# Mutating a helical minibinder against a Haloferax DUF7344 protein

The target was a DUF7344 domain-containing protein from Haloferax, and the sequence used may represent just one domain of it. Its binding site was a mostly helical surface, with leucines and aromatic rings bordered by charged residues.

Target sequence: MNIFEILLKKLGKLDKNLPVCNPATVSEYYDVLANNRRRQVAIFLAETNQDEVDVERIAEYLNTDGVDRHSARISLIQRHLPRLDSAGVVHYRRSEQTVEPLDGLSELCAAHDAFSRELN

Starting 72-residue minibinder: MNVSKIDVTGMSEEDAAYMRGLLRGAARFLMRFLAEEGLLSPERERQVDEEYLRASREFERRLREARRAAAQ

Backbone model:
Amino acid sequence: MNIFEILLKKLGKLDKNLPVCNPATVSEYYDVLANNRRRQVAIFLAETNQDEVDVERIAEYLNTDGVDRHSARISLIQRHLPRLDSAGVVHYRRSEQTVEPLDGLSELCAAHDAFSRELN
Amino acid sequence: MNVSKIDVTGMSEEDAAYMRGLLRGAARFLMRFLAEEGLLSPERERQVDEEYLRASREFERRLREARRAAAQ
Repeated sequence: MNIFEILLKKLGKLDKNLPVCNPATVSEYYDVLANNRRRQVAIFLAETNQDEVDVERIAEYLNTDGVDRHSARISLIQRHLPRLDSAGVVHYRRSEQTVEPLDGLSELCAAHDAFSRELN
Repeated sequence: MNVSKIDVTGMSEEDAAYMRGLLRGAARFLMRFLAEEGLLSPERERQVDEEYLRASREFERRLREARRAAAQ
């Protein structure tokens, strides 16, 4: 067990309000945050604060650069939403083409904010 | 700090810069939290620094290898 895992375990026992409470979950959050599309999805979902969002609305939000619209939508559906689902950030309902934010979304955003704050 | 799950394939310079900042910010956050709780010591500070440096070197190595493979 590395030092970060030991410290996170101790911190979880001391303060439940910390954005980093599970080392495996934090590792998943690094990968989720490593892609700008997934960061944009997280920002959009956090800002809209709705229980369920249509994939088409997410795709419209992301359609802001020179990337082919069709290719961007395919990447969202086939790569980014499944990755967010597996990390516990959302529940992606492929048949309904809807996305439900989960508790992992607020944890992800809190971790981003906490870590970014240290860079000022 | 486990960076092995980060997908570095085709990672843009913007995303790489973001990740470098995120790794550094995480280390700084942990040190600040430990200090505020009265738990920081020279040994714990050194351990956090070592874990950060290990994670940073691994991330840069994986990114470099992915970029070399893409150029072939």

The binder's first helix supplied most of the contacts, helped by its N-terminal loop and second helix. None of these binders was made or assayed, so every structure and outcome is a prediction. Each mutant carried one change in the binder and was compared with the working design, the best one up to that point.

## 1. M11→F

M11→F was predicted to be strongly deleterious. This loop methionine had only grazed target A34, and with phenylalanine no reliable binding pose emerged. So slender a contact did not explain the result, although the rigid ring may have disturbed the loop.

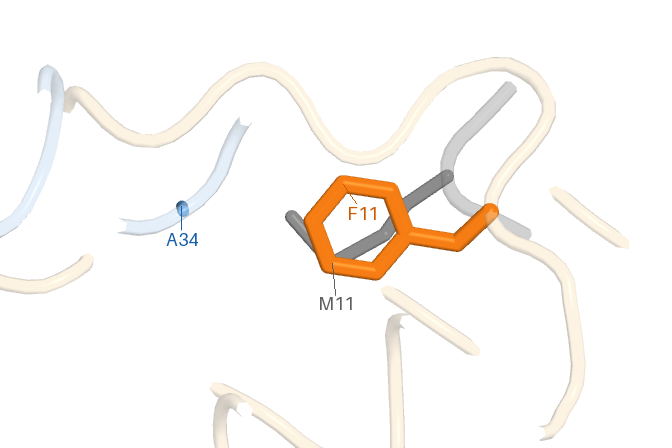
M11→F beside target A34, with the old side chain gray, the new one orange and the target blue. Dashes in these pictures mark polar contacts in a single prediction; some don't hold up in repeat predictions, and the text doesn't count them.

## 2. F29→M

With F29→M, the modelled interface deteriorated sharply. The phenylalanine, in the first helix, had rested against target A114, F115 and E118. Methionine kept the last two but lost A114, suggesting that a flat ring filled this patch better than a flexible chain.

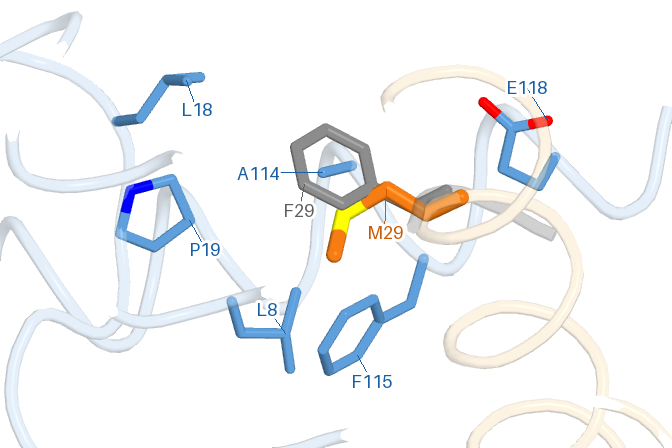
F29→M near target A114, F115 and E118.

## 3. F33→I

F33→I was predicted to be beneficial and entered the working design. One helical turn beyond position 29, phenylalanine had touched only target L11, whereas isoleucine met both L11 and L18. Binder L34 also reached target L11, and binder E51 gained a hydrogen bond to target N2. The branched side chain probably nested better among the leucines.

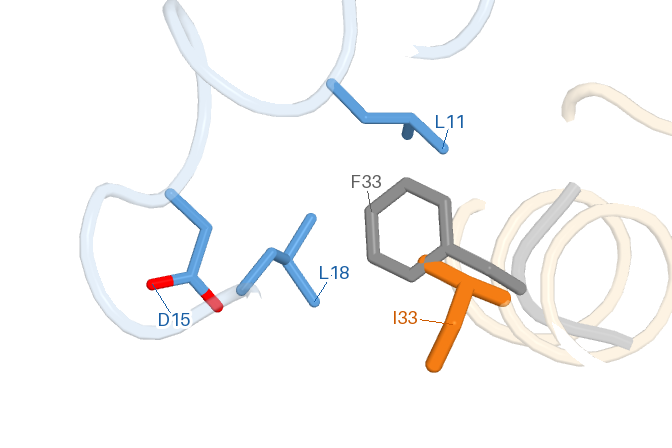
F33→I with target L11, D15 and L18.

## 4. I33→D

The modelled interface deteriorated badly with I33→D, so isoleucine stayed. Aspartate held neither target L11 nor L18, and binder R24, L30 and E51 each lost a contact. A carboxylate is costly to strip of water, and these leucines presumably offered nothing in return.

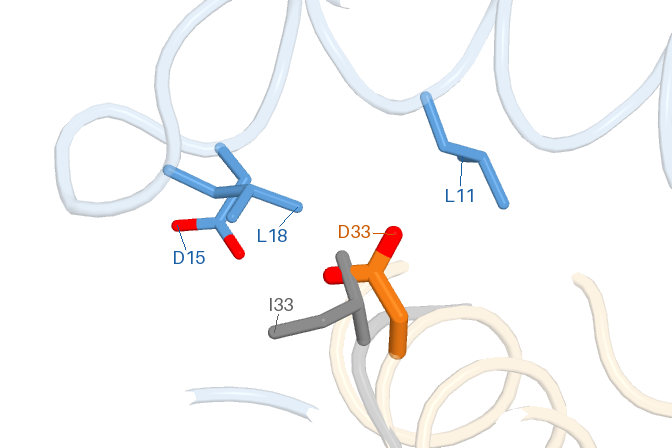
I33→D with target L11, D15 and L18.

## 5. I33→Y

I33→Y, too, was predicted to be highly deleterious. Tyrosine made no lasting target contact, binder L34 came away from target L7 and L11, and binder L23 left target Y30. Since phenylalanine had also trailed isoleucine, the spot seemed ill suited to a ring, especially one bearing a hydroxyl.

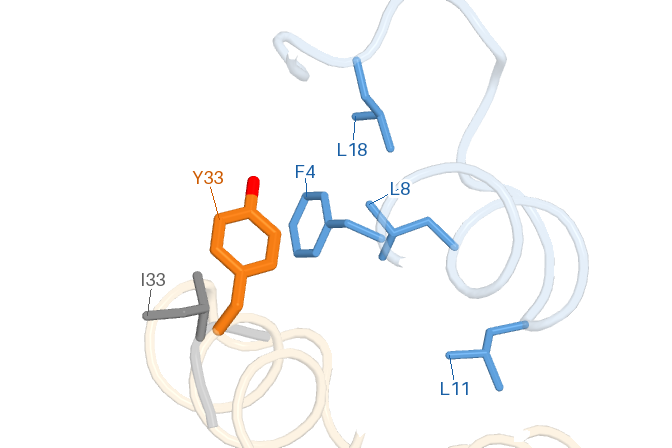
I33→Y among target F4, L8, L11 and L18.

## 6. G25→N

G25→N made the modelled interface deteriorate markedly. The glycine, midway along the first helix, had lightly brushed target F115, E118 and L119. Asparagine hydrogen-bonded to the F115 backbone and touched the other two, but binder M1, R24 and R28 each lost a packing contact. The added side chain may have wedged the helix away.

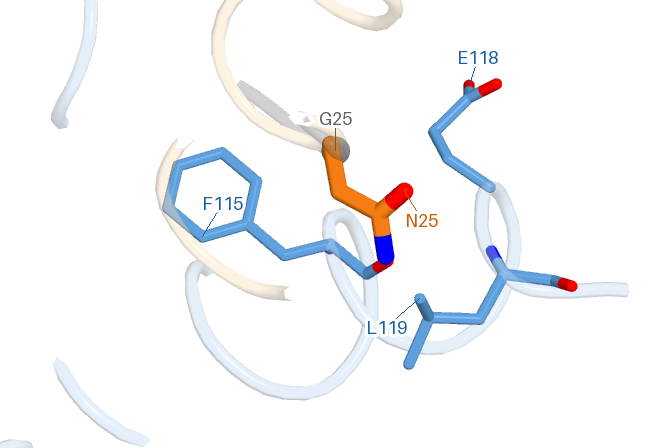
G25→N facing target F115, E118 and L119.

## 7. L30→F

L30→F was predicted to be deleterious. The ring kept this first-helix leucine's contacts with target F4, L7 and L8 and added F115. Other contacts shifted: binder F29, I33 and L39 gained partners, while L34, Q47 and E51 each lost one. The extra bulk appeared to rearrange an already well-filled region.

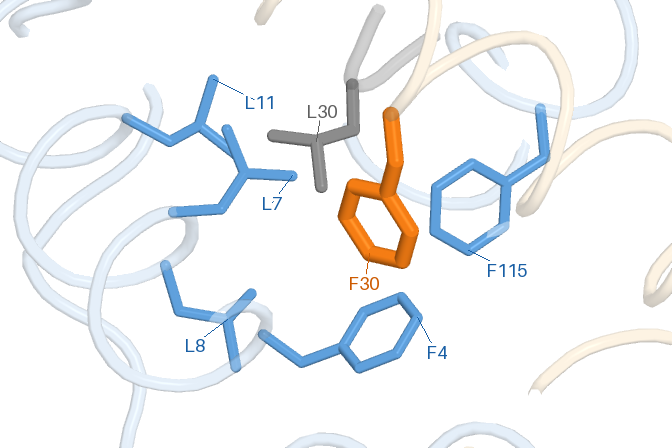
L30→F among target F4, L7, L8, L11 and F115.

## 8. G25→H

For G25→H, the prediction was severely deleterious. Where glycine had skimmed target F115, E118 and L119, histidine left the complex without a dependable pose. As with asparagine, lack of room was the likely cause.

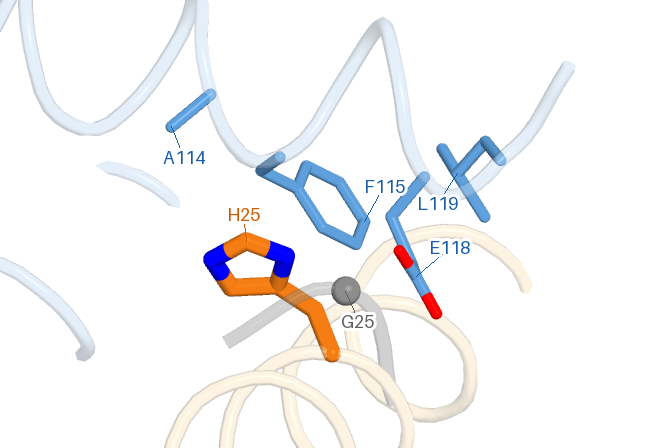
G25→H near target A114, F115, E118 and L119.

## 9. M31→I

The modelled interface improved with M31→I, which joined I33 in the working design. Neither side chain at this first-helix position touched the target consistently, and binder V48 actually lost its contact with target F4. The contacts therefore did not explain the gain, and an effect on the binder's own packing remained a guess.

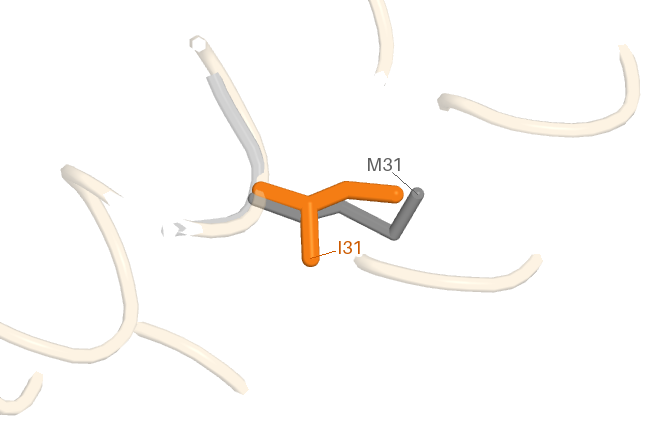
M31→I, with no target residue close enough to be drawn.

## 10. Y18→W

Y18→W was predicted to be very deleterious. Early in the first helix, tyrosine had lain against target L33, R39 and H112 and hydrogen-bonded to the histidine. Tryptophan still touched R39 and H112 but gave up L33 and the hydrogen bond. The site seemed to need both the shape and the hydroxyl of tyrosine.

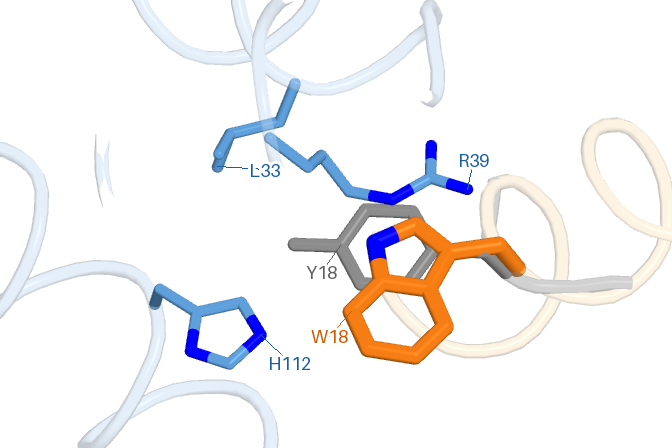
Y18→W with target L33, R39 and H112.

## 11. G25→S

Under G25→S, the modelled interface deteriorated steeply. Serine went beyond glycine's glancing contacts, hydrogen-bonding to the backbone of target F115 and pressing on F115 and L119. However, binder R24 lost target L119, and binder L34 and E37 lost target L11. Even a small side chain apparently prevented the helices from approaching closely enough.

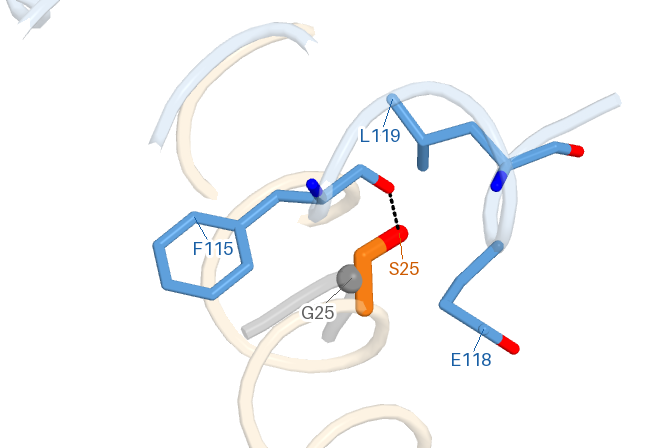
G25→S facing target F115, E118 and L119.

## 12. L34→F

A strongly deleterious effect was predicted for L34→F. Late in the first helix, leucine had bridged target L7 and L11, while phenylalanine sat on I3 and L7 instead. Binder E37, R44 and E51 also lost contacts, as though the ring had displaced this end of the interface.

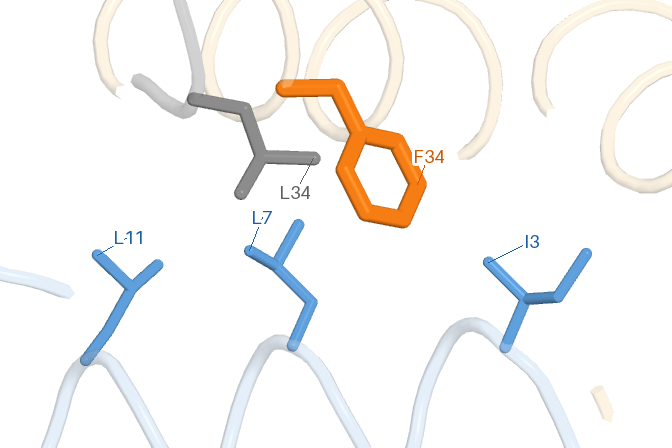
L34→F with target I3, L7 and L11.

## 13. G21→W

The modelled interface deteriorated with G21→W. One turn before position 25, glycine had scarcely reached target L119, whereas tryptophan lay against S116 and L119. Binder K5 and R28 gained contacts, but L22, L30 and E37 lost their hold on target Y30, L8 and L11, respectively. The indole may have found room at the expense of packing elsewhere.

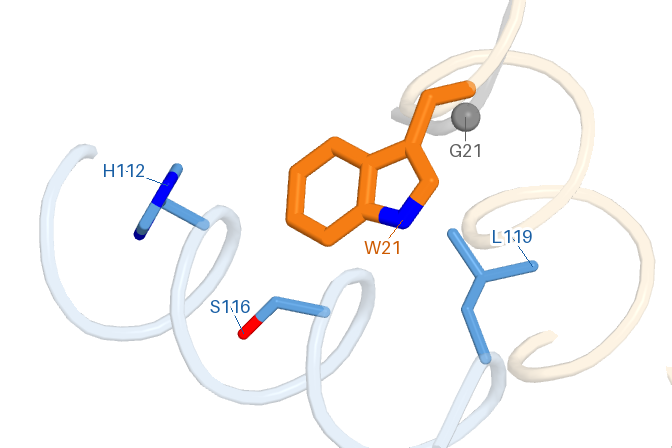
G21→W near target H112, S116 and L119.

## 14. D15→H

D15→H was predicted to be deleterious by a wide margin. Near the start of the first helix, aspartate had formed a salt bridge with target R39, hydrogen-bonded to the N36 backbone and touched A34 and N35. Histidine gave no trustworthy pose, plausibly because a larger, mostly neutral ring could not replace that anchoring carboxylate.

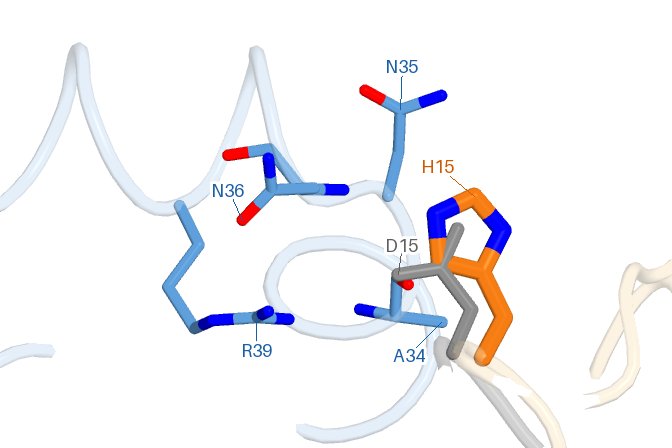
D15→H with target A34, N35, N36 and R39.

## 15. I6→F

I6→F caused a large deterioration of the modelled interface. Isoleucine, in the N-terminal loop, had leaned on target Y30, but the mutant could not be placed with confidence. A ring may have crowded that tyrosine or distorted the neighbouring backbone hydrogen bond from binder D7 to target D31.

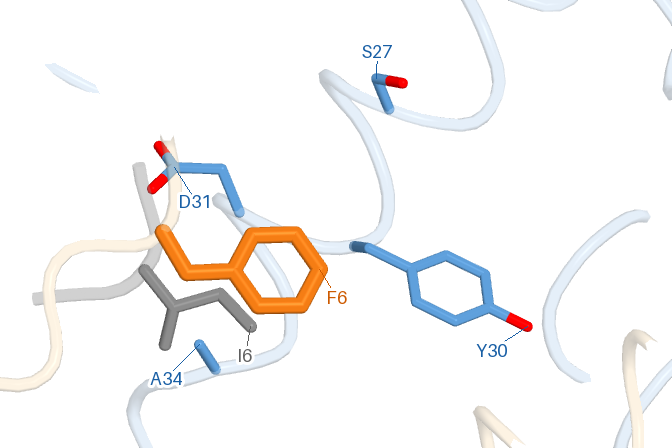
I6→F near target S27, Y30, D31 and A34.

## 16. L22→V

L22→V was predicted to be deleterious. Valine kept all of this first-helix leucine's partners, target Y30, L33 and F115. Binder Y18 lost target L33, although D7, M19 and A26 gained contacts. These shifts gave no clear explanation, but valine is shorter and less suited to a helix, and may have filled the space less well.

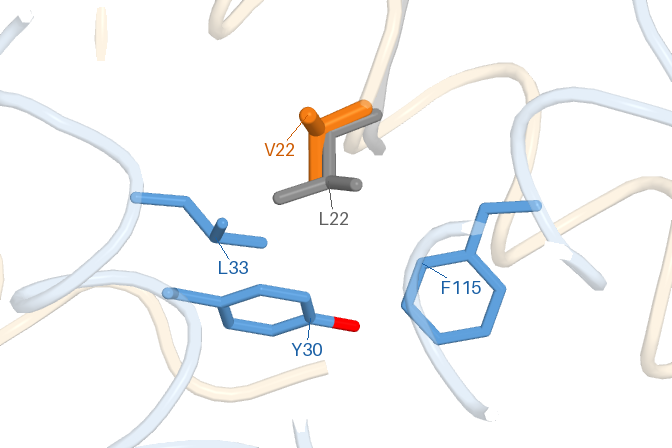
L22→V among target Y30, L33 and F115.

## 17. E37→Q

With E37→Q, the modelled interface improved, and the change was kept. At the end of the first helix, glutamate had touched target L11 while sitting near the like charge of target D15. Glutamine kept the leucine contact without the charge, and relief of that repulsion was the likely benefit. Binder N2 and A26 gained contacts, while L22 and L30 each lost one.

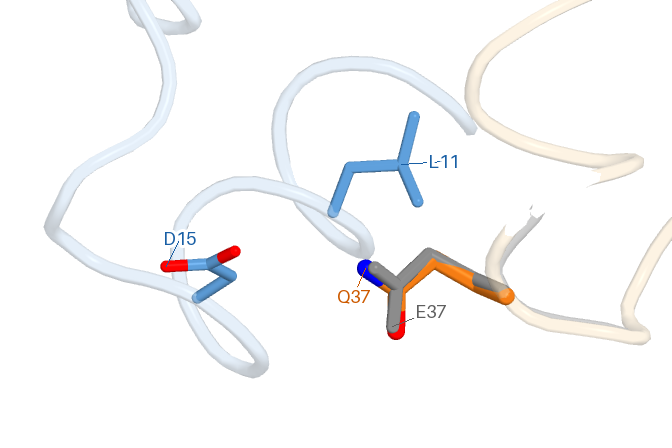
E37→Q with target L11 and D15.

## The resulting design and its interface

The best design combined M31→I + F33→I + E37→Q. Its interface was confidently modelled and predicted to be much better than that of the starting binder.

Final sequence: MNVSKIDVTGMSEEDAAYMRGLLRGAARFLIRILAEQGLLSPERERQVDEEYLRASREFERRLREARRAAAQ

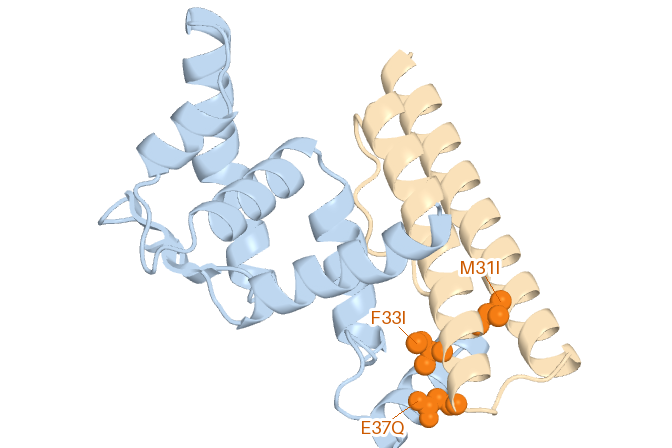
The final complex, with the target pale blue, the binder pale orange and the side chains that differ from the start shown as orange spheres.

The predictions favored a closely fitted first helix with an anchor near its start: binder D15 paired with target R39, and binder Y18 hydrogen-bonded to target H112. Further along, they favored leucine at binder position 22 and phenylalanine at 29, both against target F115. Glycine was preferred at 21 and especially at 25, where every side chain tried was costly even when it added a hydrogen bond.

Against the hydrophobic patch around target F4, L7, L11 and L18, the models preferred aliphatic side chains: binder L30, I33 and L34. Neutral glutamine suited position 37, near target D15, and isoleucine was favored at 31 without touching the target. Binder R28 and R32, which engaged target E118, were never varied.

The predictions argued against aromatic rings at binder positions 6, 11, 30, 33 and 34, and against negative charge at 33 or 37. They also discouraged adding bulk merely to gain a contact, since new contacts often came with losses elsewhere.